# Mutational analysis of a minibinder against ClpS

The target is the bacterial ATP-dependent Clp protease adapter protein ClpS.

Target sequence: MGASTSTIQKTRVKVKEPKRYKVIMHNDDFTSMEFVIFVLMNIFNKNEMEANDLMMKVHKGGSAIVGTYSYDIAKSKMEKTTALARQEGFPFKVTIEVV

Starting minibinder: MREERLRRIIERVIEEAVEELVEVMIEEGLVEEEEKELMKELVRRKLKKLEPVLERNPEDYDGDEEKLEKLIRKNIGRAAEKILEEARAQ

Predicted starting complex, target first:
Amino acid sequence: MGASTSTIQKTRVKVKEPKRYKVIMHNDDFTSMEFVIFVLMNIFNKNEMEANDLMMKVHKGGSAIVGTYSYDIAKSKMEKTTALARQEGFPFKVTIEVV
Amino acid sequence: MREERLRRIIERVIEEAVEELVEVMIEEGLVEEEEKELMKELVRRKLKKLEPVLERNPEDYDGDEEKLEKLIRKNIGRAAEKILEEARAQ
């Protein structure tokens, strides 16, 4: 008894995974470290230790991934952060990028 | 052309901030009158580093000219305040 229909060429099934977006903070010499910590804690839900570690990664590394979310959430957090930065007089740059 | 307009506004506001900040520094005894021109050059150099940072966010500047200038003044003013705070702390 034939166990398989080996002559059938299956097209590769592409499982459509939900796209995830990483939020990236970019260092500059003008945005205060205190502002970055505040944003990480209050917009990105980091605890104080995590926020300090991420702030230092941004400062020392030039940029850092601070979270990964669905598109709408990543965009909302980016926009909220940007608006707050401009309100405080900071040129802080935040971007999102598909994972 | 829009990039050149943005740069000209940034440079003008930087020069205004340099003049104002160094006068405050002299008034507070942080800088001697004889050091005025040297301090202006040092402050200008520090503030000019903000120019490429502001240019990274072109979306901020799609509004009318008045809003553009207000945003630029806010950013440069904040940077100048930091310079003054650091000078006071030494």

All structures are computed rather than measured, as is every verdict on whether a mutation strengthens, weakens or preserves binding.

## Binder positions around ClpS R86 and K93

The starting design is the first template. L71Q replaces a leucine in binder helix 3 that lies against ClpS R86. Predicted binding is weaker, and the variant cannot be placed reliably on the target. A polar amide probably suits the hydrocarbon stem of the arginine less well than leucine does.

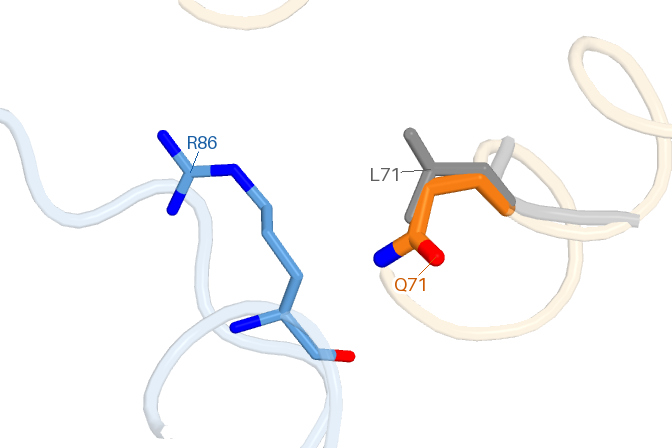
L71Q overlaid on the template pose, with the old side chain gray, the new one orange and ClpS R86 blue. In every panel, a dashed line is a polar contact in that particular model; only those that persist from model to model count as bonds in the text.

L71E puts an acid in place of the same leucine. Predicted affinity falls sharply, again without a dependable binding mode. Although glutamate could in principle pair with ClpS R86, both substitutions suggest that this position needs nonpolar packing.

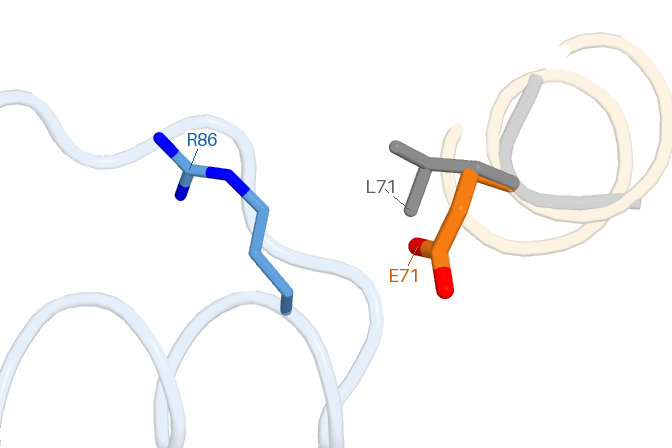
L71E on the template pose, beside ClpS R86.

R56E reverses the charge of a helix 2 arginine that rests on ClpS K93 and hydrogen-bonds to it through the binder backbone. The variant greatly underperforms in silico and its placement is uncertain. An opposite charge near the lysine is apparently not enough to secure this region.

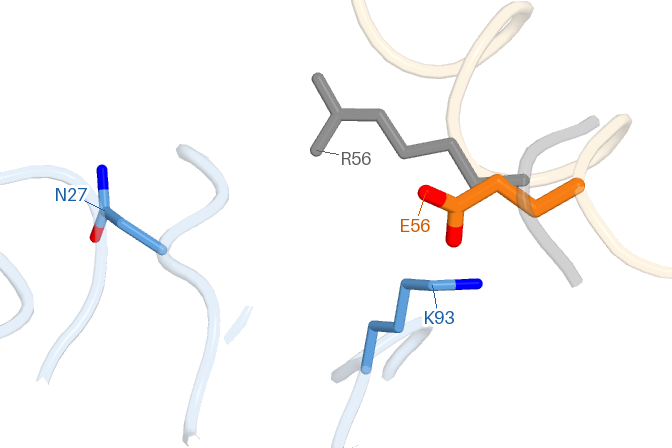
R56E on the template pose, with ClpS N27 and K93.

R56Y instead offers ClpS K93 an aromatic neighbor. Predicted binding is much weaker, and no trustworthy complex emerges to show why tyrosine fares poorly in this template.

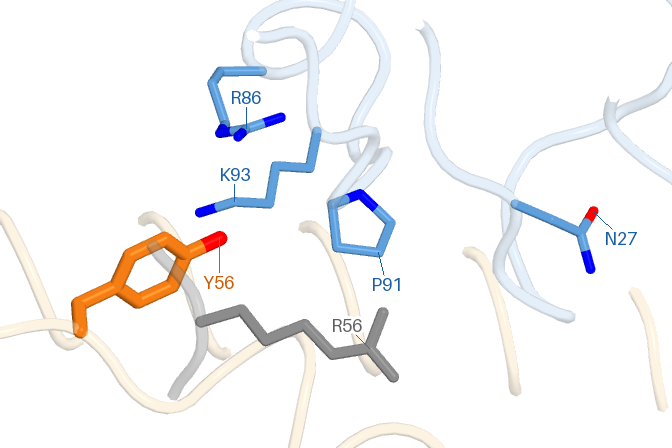
R56Y on the template pose, with ClpS N27, R86, P91 and K93.

In the binder loop, D60Y removes an aspartate that contacts ClpS R86 and forms a salt bridge with it. Predicted affinity is essentially unchanged, so the template stays. The tyrosine only grazes that arginine, but binder E59 gains a salt bridge to it and binder N57 a hydrogen bond, while binder N75 bonds to the backbone of ClpS G89. These contacts plausibly offset the loss.

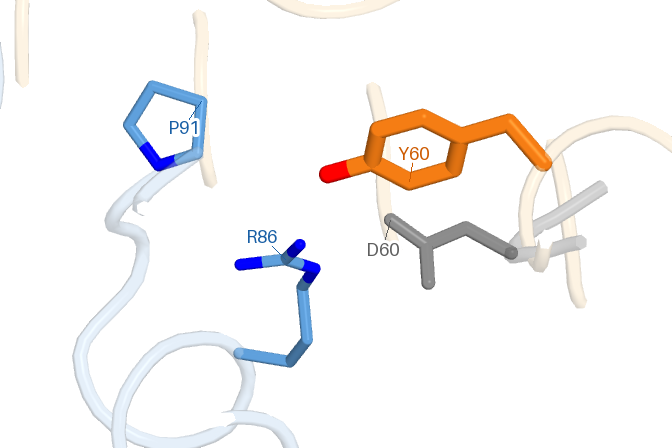
D60Y with ClpS R86 and P91.

P58F exchanges a helix 2 proline that has no persistent target contact. This variant underperforms in silico, with no well-defined pose. Lost contacts cannot explain the result, although removing proline may alter the local backbone.

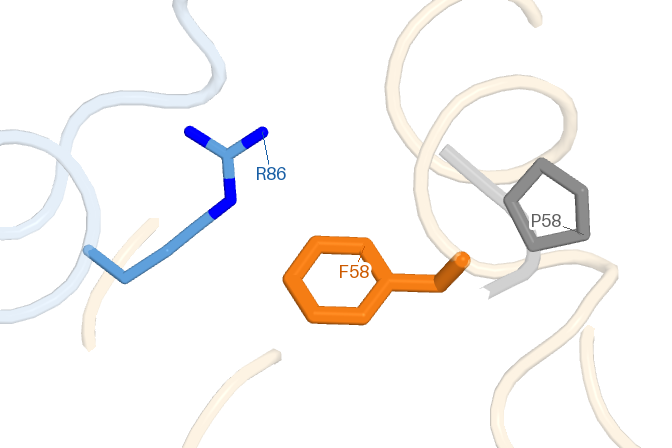
P58F on the template pose, near ClpS R86.

## The ClpS surface around F30, F90 and P91

K49F/N57D/L71E alters a helix 2 lysine lying on ClpS F30, an asparagine hydrogen-bonded to the backbone of ClpS P91, and the leucine beside ClpS R86. Predicted affinity falls steeply and the binding geometry is unresolved. L71E is very damaging alone and could suffice to explain this.

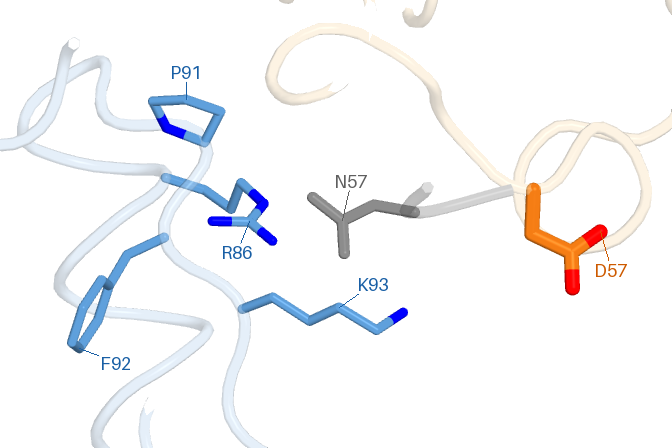
N57D on the template pose, with ClpS R86, P91, F92 and K93.

K49I changes only the lysine on ClpS F30. Predicted binding is far weaker, with no reliable pose. Added hydrophobicity is evidently insufficient here; the flexibility or charge of lysine may matter.

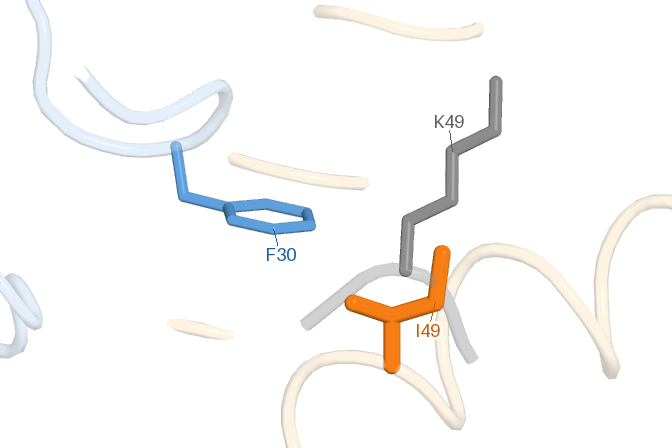
K49I beside ClpS F30.

N75V replaces a helix 3 asparagine that only brushes ClpS G89, F90 and P91. The variant outperforms the template in silico by a wide margin and becomes the new template. Valine packs against all three residues and ClpS R86. The binder also shifts, bringing its K82 and I83 onto ClpS F30, while its V53 leaves ClpS D28 and F30 and its R56 loses the bond to ClpS K93. A compact hydrocarbon probably fits this largely nonpolar surface without the cost of burying an amide.

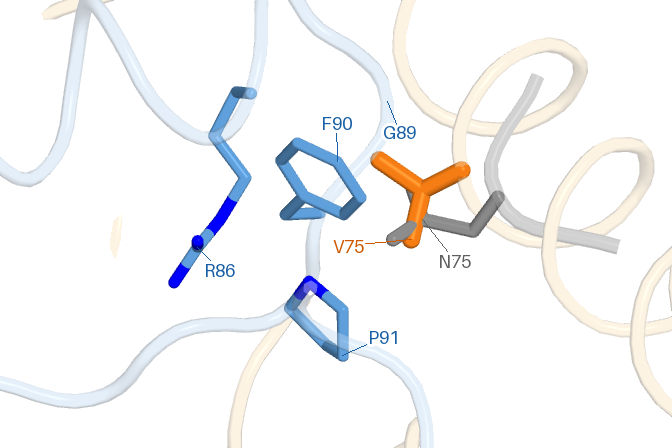
N75V with ClpS R86, G89, F90 and P91.

R78Y removes a helix 3 arginine that now hydrogen-bonds to the backbone of ClpS E88 and covers ClpS G89 and F90. Predicted affinity falls markedly. Of these partners, tyrosine retains only F90, and binder K74 stops packing against ClpS Q87. The rigid ring seems unable to reproduce the arginine's combination of reach and hydrogen bonding.

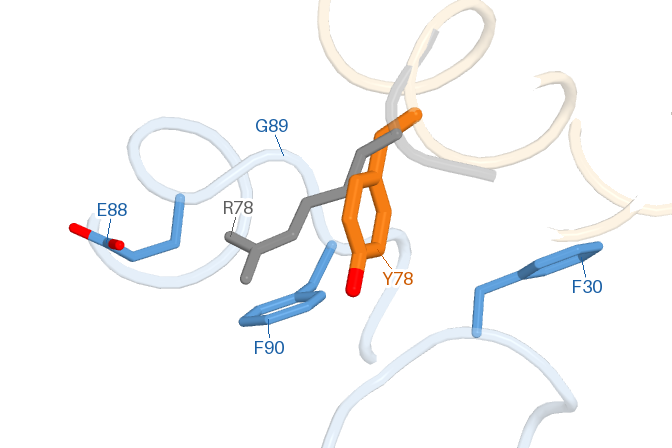
R78Y with ClpS F30, E88, G89 and F90.

## The faces of binder helices 2 and 3

R56Y/P58F/A79V changes two helix 2 residues that lack lasting contacts in this template, plus a helix 3 alanine against ClpS F30. The combination underperforms badly in silico and has no settled placement. Branched valine may crowd the target ring, but its effect is not isolated.

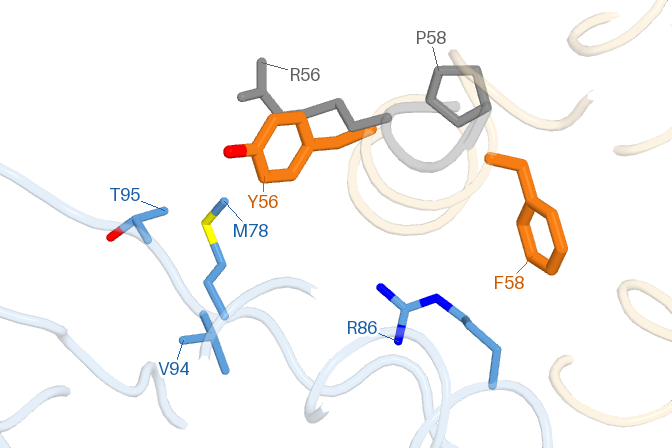
R56Y and P58F on the template pose, with ClpS M78, R86, V94 and T95.

K46R/L50F/V75S replaces a lysine that skims ClpS F30, a leucine spanning ClpS F30 and P91, and the recently introduced valine. Predicted binding is much weaker and no convincing complex forms. Serine would sacrifice nonpolar packing, and phenylalanine may be too bulky; either could contribute.

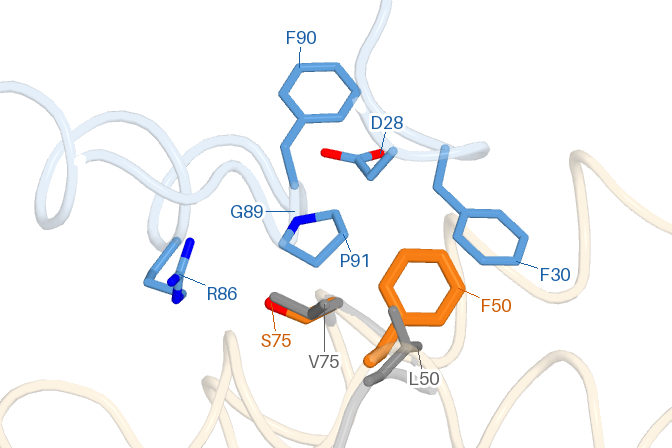
V75S and L50F on the template pose, with ClpS F30, R86, F90 and P91.

E59L/A79M/I83W removes a glutamate close to the like-charged ClpS E79 and enlarges two residues touching ClpS F30. Predicted affinity falls a long way, leaving the pose in doubt. Any relief of repulsion may be outweighed by crowding around the target phenylalanine.

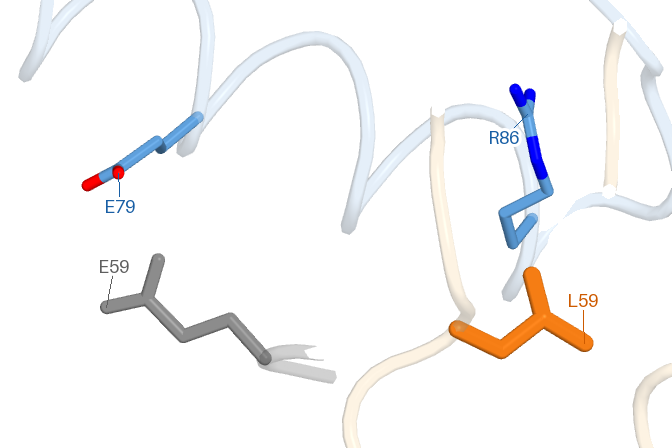
E59L on the template pose, with ClpS E79 and R86.

K46Y/L54M/E59F changes three helix 2 residues: the lysine at the edge of ClpS F30, a leucine just reaching ClpS R86, and the same glutamate. The variant strongly underperforms in silico. Binder Y46 and K49 now meet ClpS F30 and binder F59 meets ClpS R86, whereas the methionine finds no stable partner. Binder K82 and I83 lose the F30 ring, suggesting that helix 2 contacts there are a poor exchange for those of helix 3.

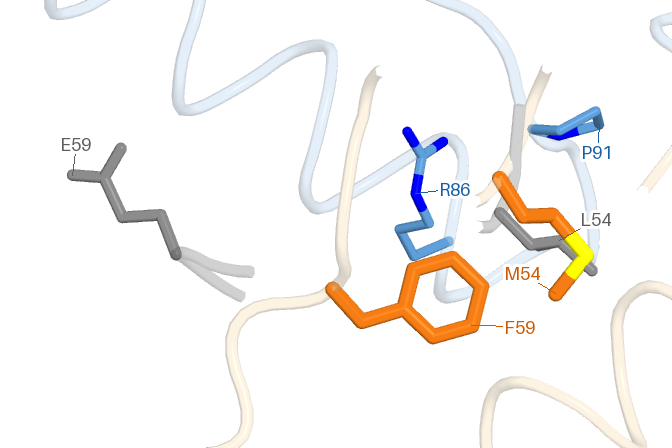
E59F and L54M near ClpS R86 and P91, with the template overlaid on the new pose.

V53E/V75W/A79M puts a charge in place of a valine on ClpS P91 and enlarges the residues facing ClpS F90 and F30. Predicted binding is far weaker, with no credible placement. Both charge burial and excess bulk are plausible causes.

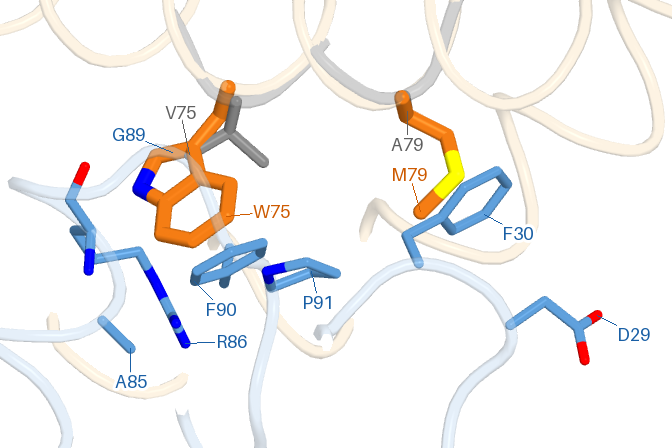
V75W and A79M on the template pose, with ClpS F30, R86, F90 and P91.

L50F/V75F/R78K introduces rings at two positions touching ClpS P91 and shortens the arginine bonded to ClpS E88. Predicted affinity falls heavily and the pose is again uncertain. The rings may hold the helices away from the target, although the lysine could also be responsible.

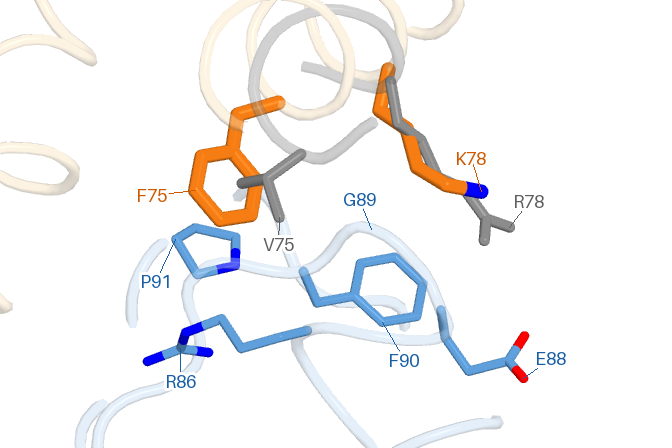
V75F and R78K with ClpS R86, E88, G89, F90 and P91.

## Contacts with ClpS K93, R86 and F30

M25L/R56Y/P58F joins a helix 1 mutation to the helix 2 pair; none of the three original residues contacts the target steadily in the template. Predicted binding is stronger, and all three mutations are carried forward. Binder Y56 lies against ClpS K93 and T95, and binder F58 against ClpS R86, while the new leucine has no steady target contact. Binder N57 now touches ClpS T82, bonds through its own backbone to ClpS R86, and bonds to the backbone of ClpS F92. In exchange, binder K74, V75 and R78 lose packing against ClpS Q87, R86 and G89, respectively.

The rings probably extend the interface over the hydrocarbon portions of lysine and arginine. Yet each is unfavorable alone in the starting design, as is the pair alongside A79V. Their value may depend on the pose established by N75V and on retaining binder A79, and a contribution from M25L cannot be excluded.

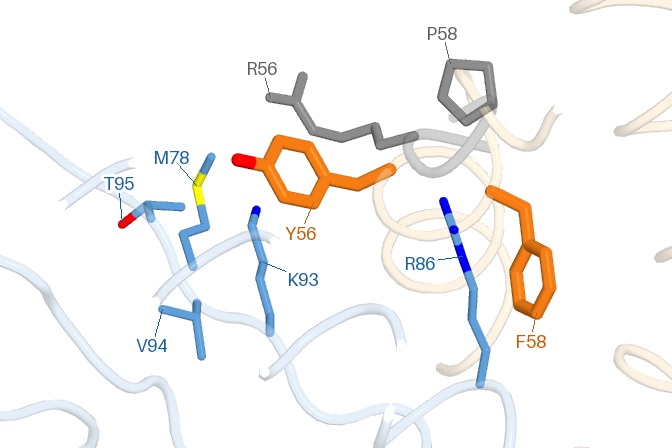
R56Y and P58F with ClpS M78, R86, K93, V94 and T95.

Y61Q replaces a loop tyrosine resting on ClpS R86. Against the updated template, predicted affinity falls sharply. Glutamine makes no lasting contact, and binder Y56 leaves ClpS K93. Binder N57 loses both of its backbone-mediated bonds, although its side chain and binder V75 now engage ClpS R86. The tyrosine ring may therefore hold that arginine in a position that supports the surrounding network.

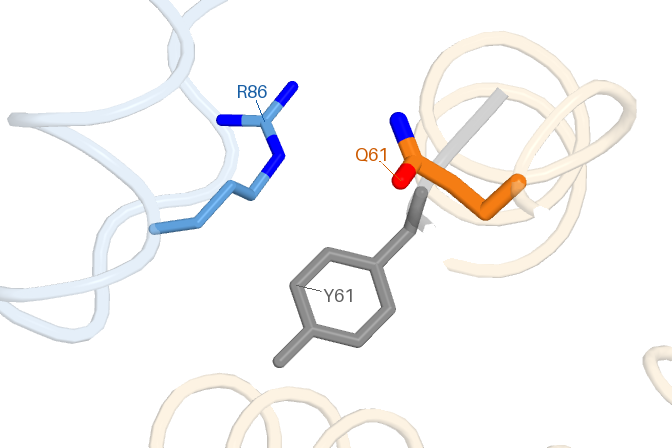
Y61Q beside ClpS R86.

A79Q lengthens the alanine facing ClpS F30. The variant underperforms severely in silico. Glutamine still touches the ring, but the binder moves: its L50, Y56 and N57 lose ClpS P91, T95 and T82, respectively. Several starting contacts return, including that of binder V53 with ClpS F30. As with valine and methionine in the combined variants, the likely difficulty is a lack of room.

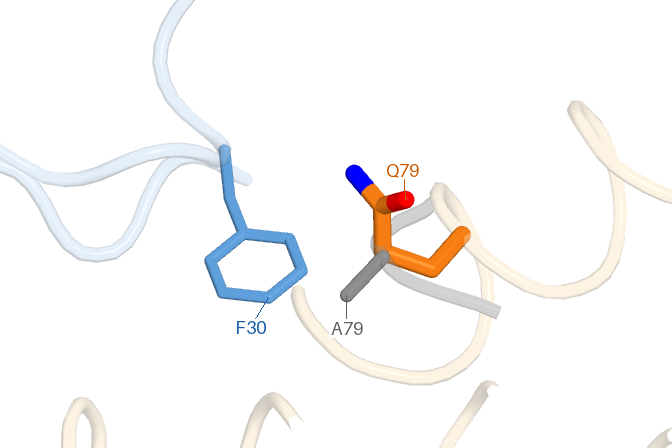
A79Q beside ClpS F30.

## The interface as a whole

The best design is M25L/R56Y/P58F/N75V, whose predicted binding is far stronger than that of the starting design and whose interface is modelled with confidence.

Its sequence: MREERLRRIIERVIEEAVEELVEVLIEEGLVEEEEKELMKELVRRKLKKLEPVLEYNFEDYDGDEEKLEKLIRKVIGRAAEKILEEARAQ

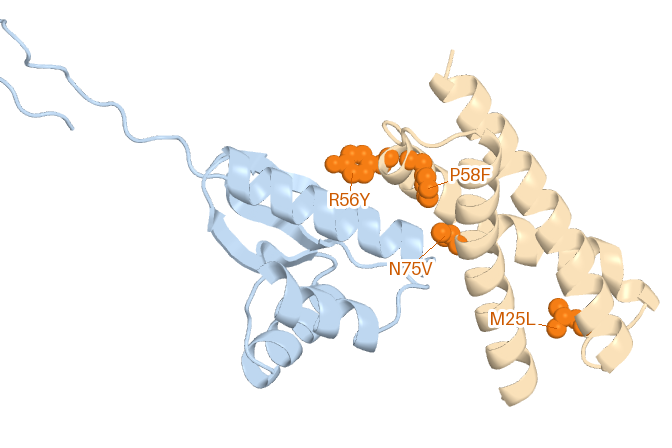
The whole complex, with ClpS pale blue, the binder pale orange and the M25L/R56Y/P58F/N75V side chains as orange spheres.

The predictions favor a closely fitted nonpolar center. The clearest gain comes from valine at binder position 75, against ClpS G89, F90 and P91. Around it, binder L50 and V53 cover ClpS P91, while binder L50, K82, I83 and a small alanine at position 79 surround ClpS F30. The long basic side chains of binder K74, R78 and K82 reach the backbone of ClpS Q87, E88 and D29, respectively.

At ClpS R86, the predictions favor aromatic packing from binder Y61, accompanied by binder F58 and the hydrogen bonds of binder N57, with binder Y56 extending toward ClpS K93 and T95. The rings at positions 56 and 58 are supported only in combination, and the salt bridge from binder D60 appears replaceable in the starting design. The predictions disfavor polar replacements for binder L71 or Y61, isoleucine at position 49, glutamate at 56, tyrosine at 78 and enlargement at 79. Bulky rings at positions 50 and 75 also look unfavorable, although that evidence comes only from combined mutations.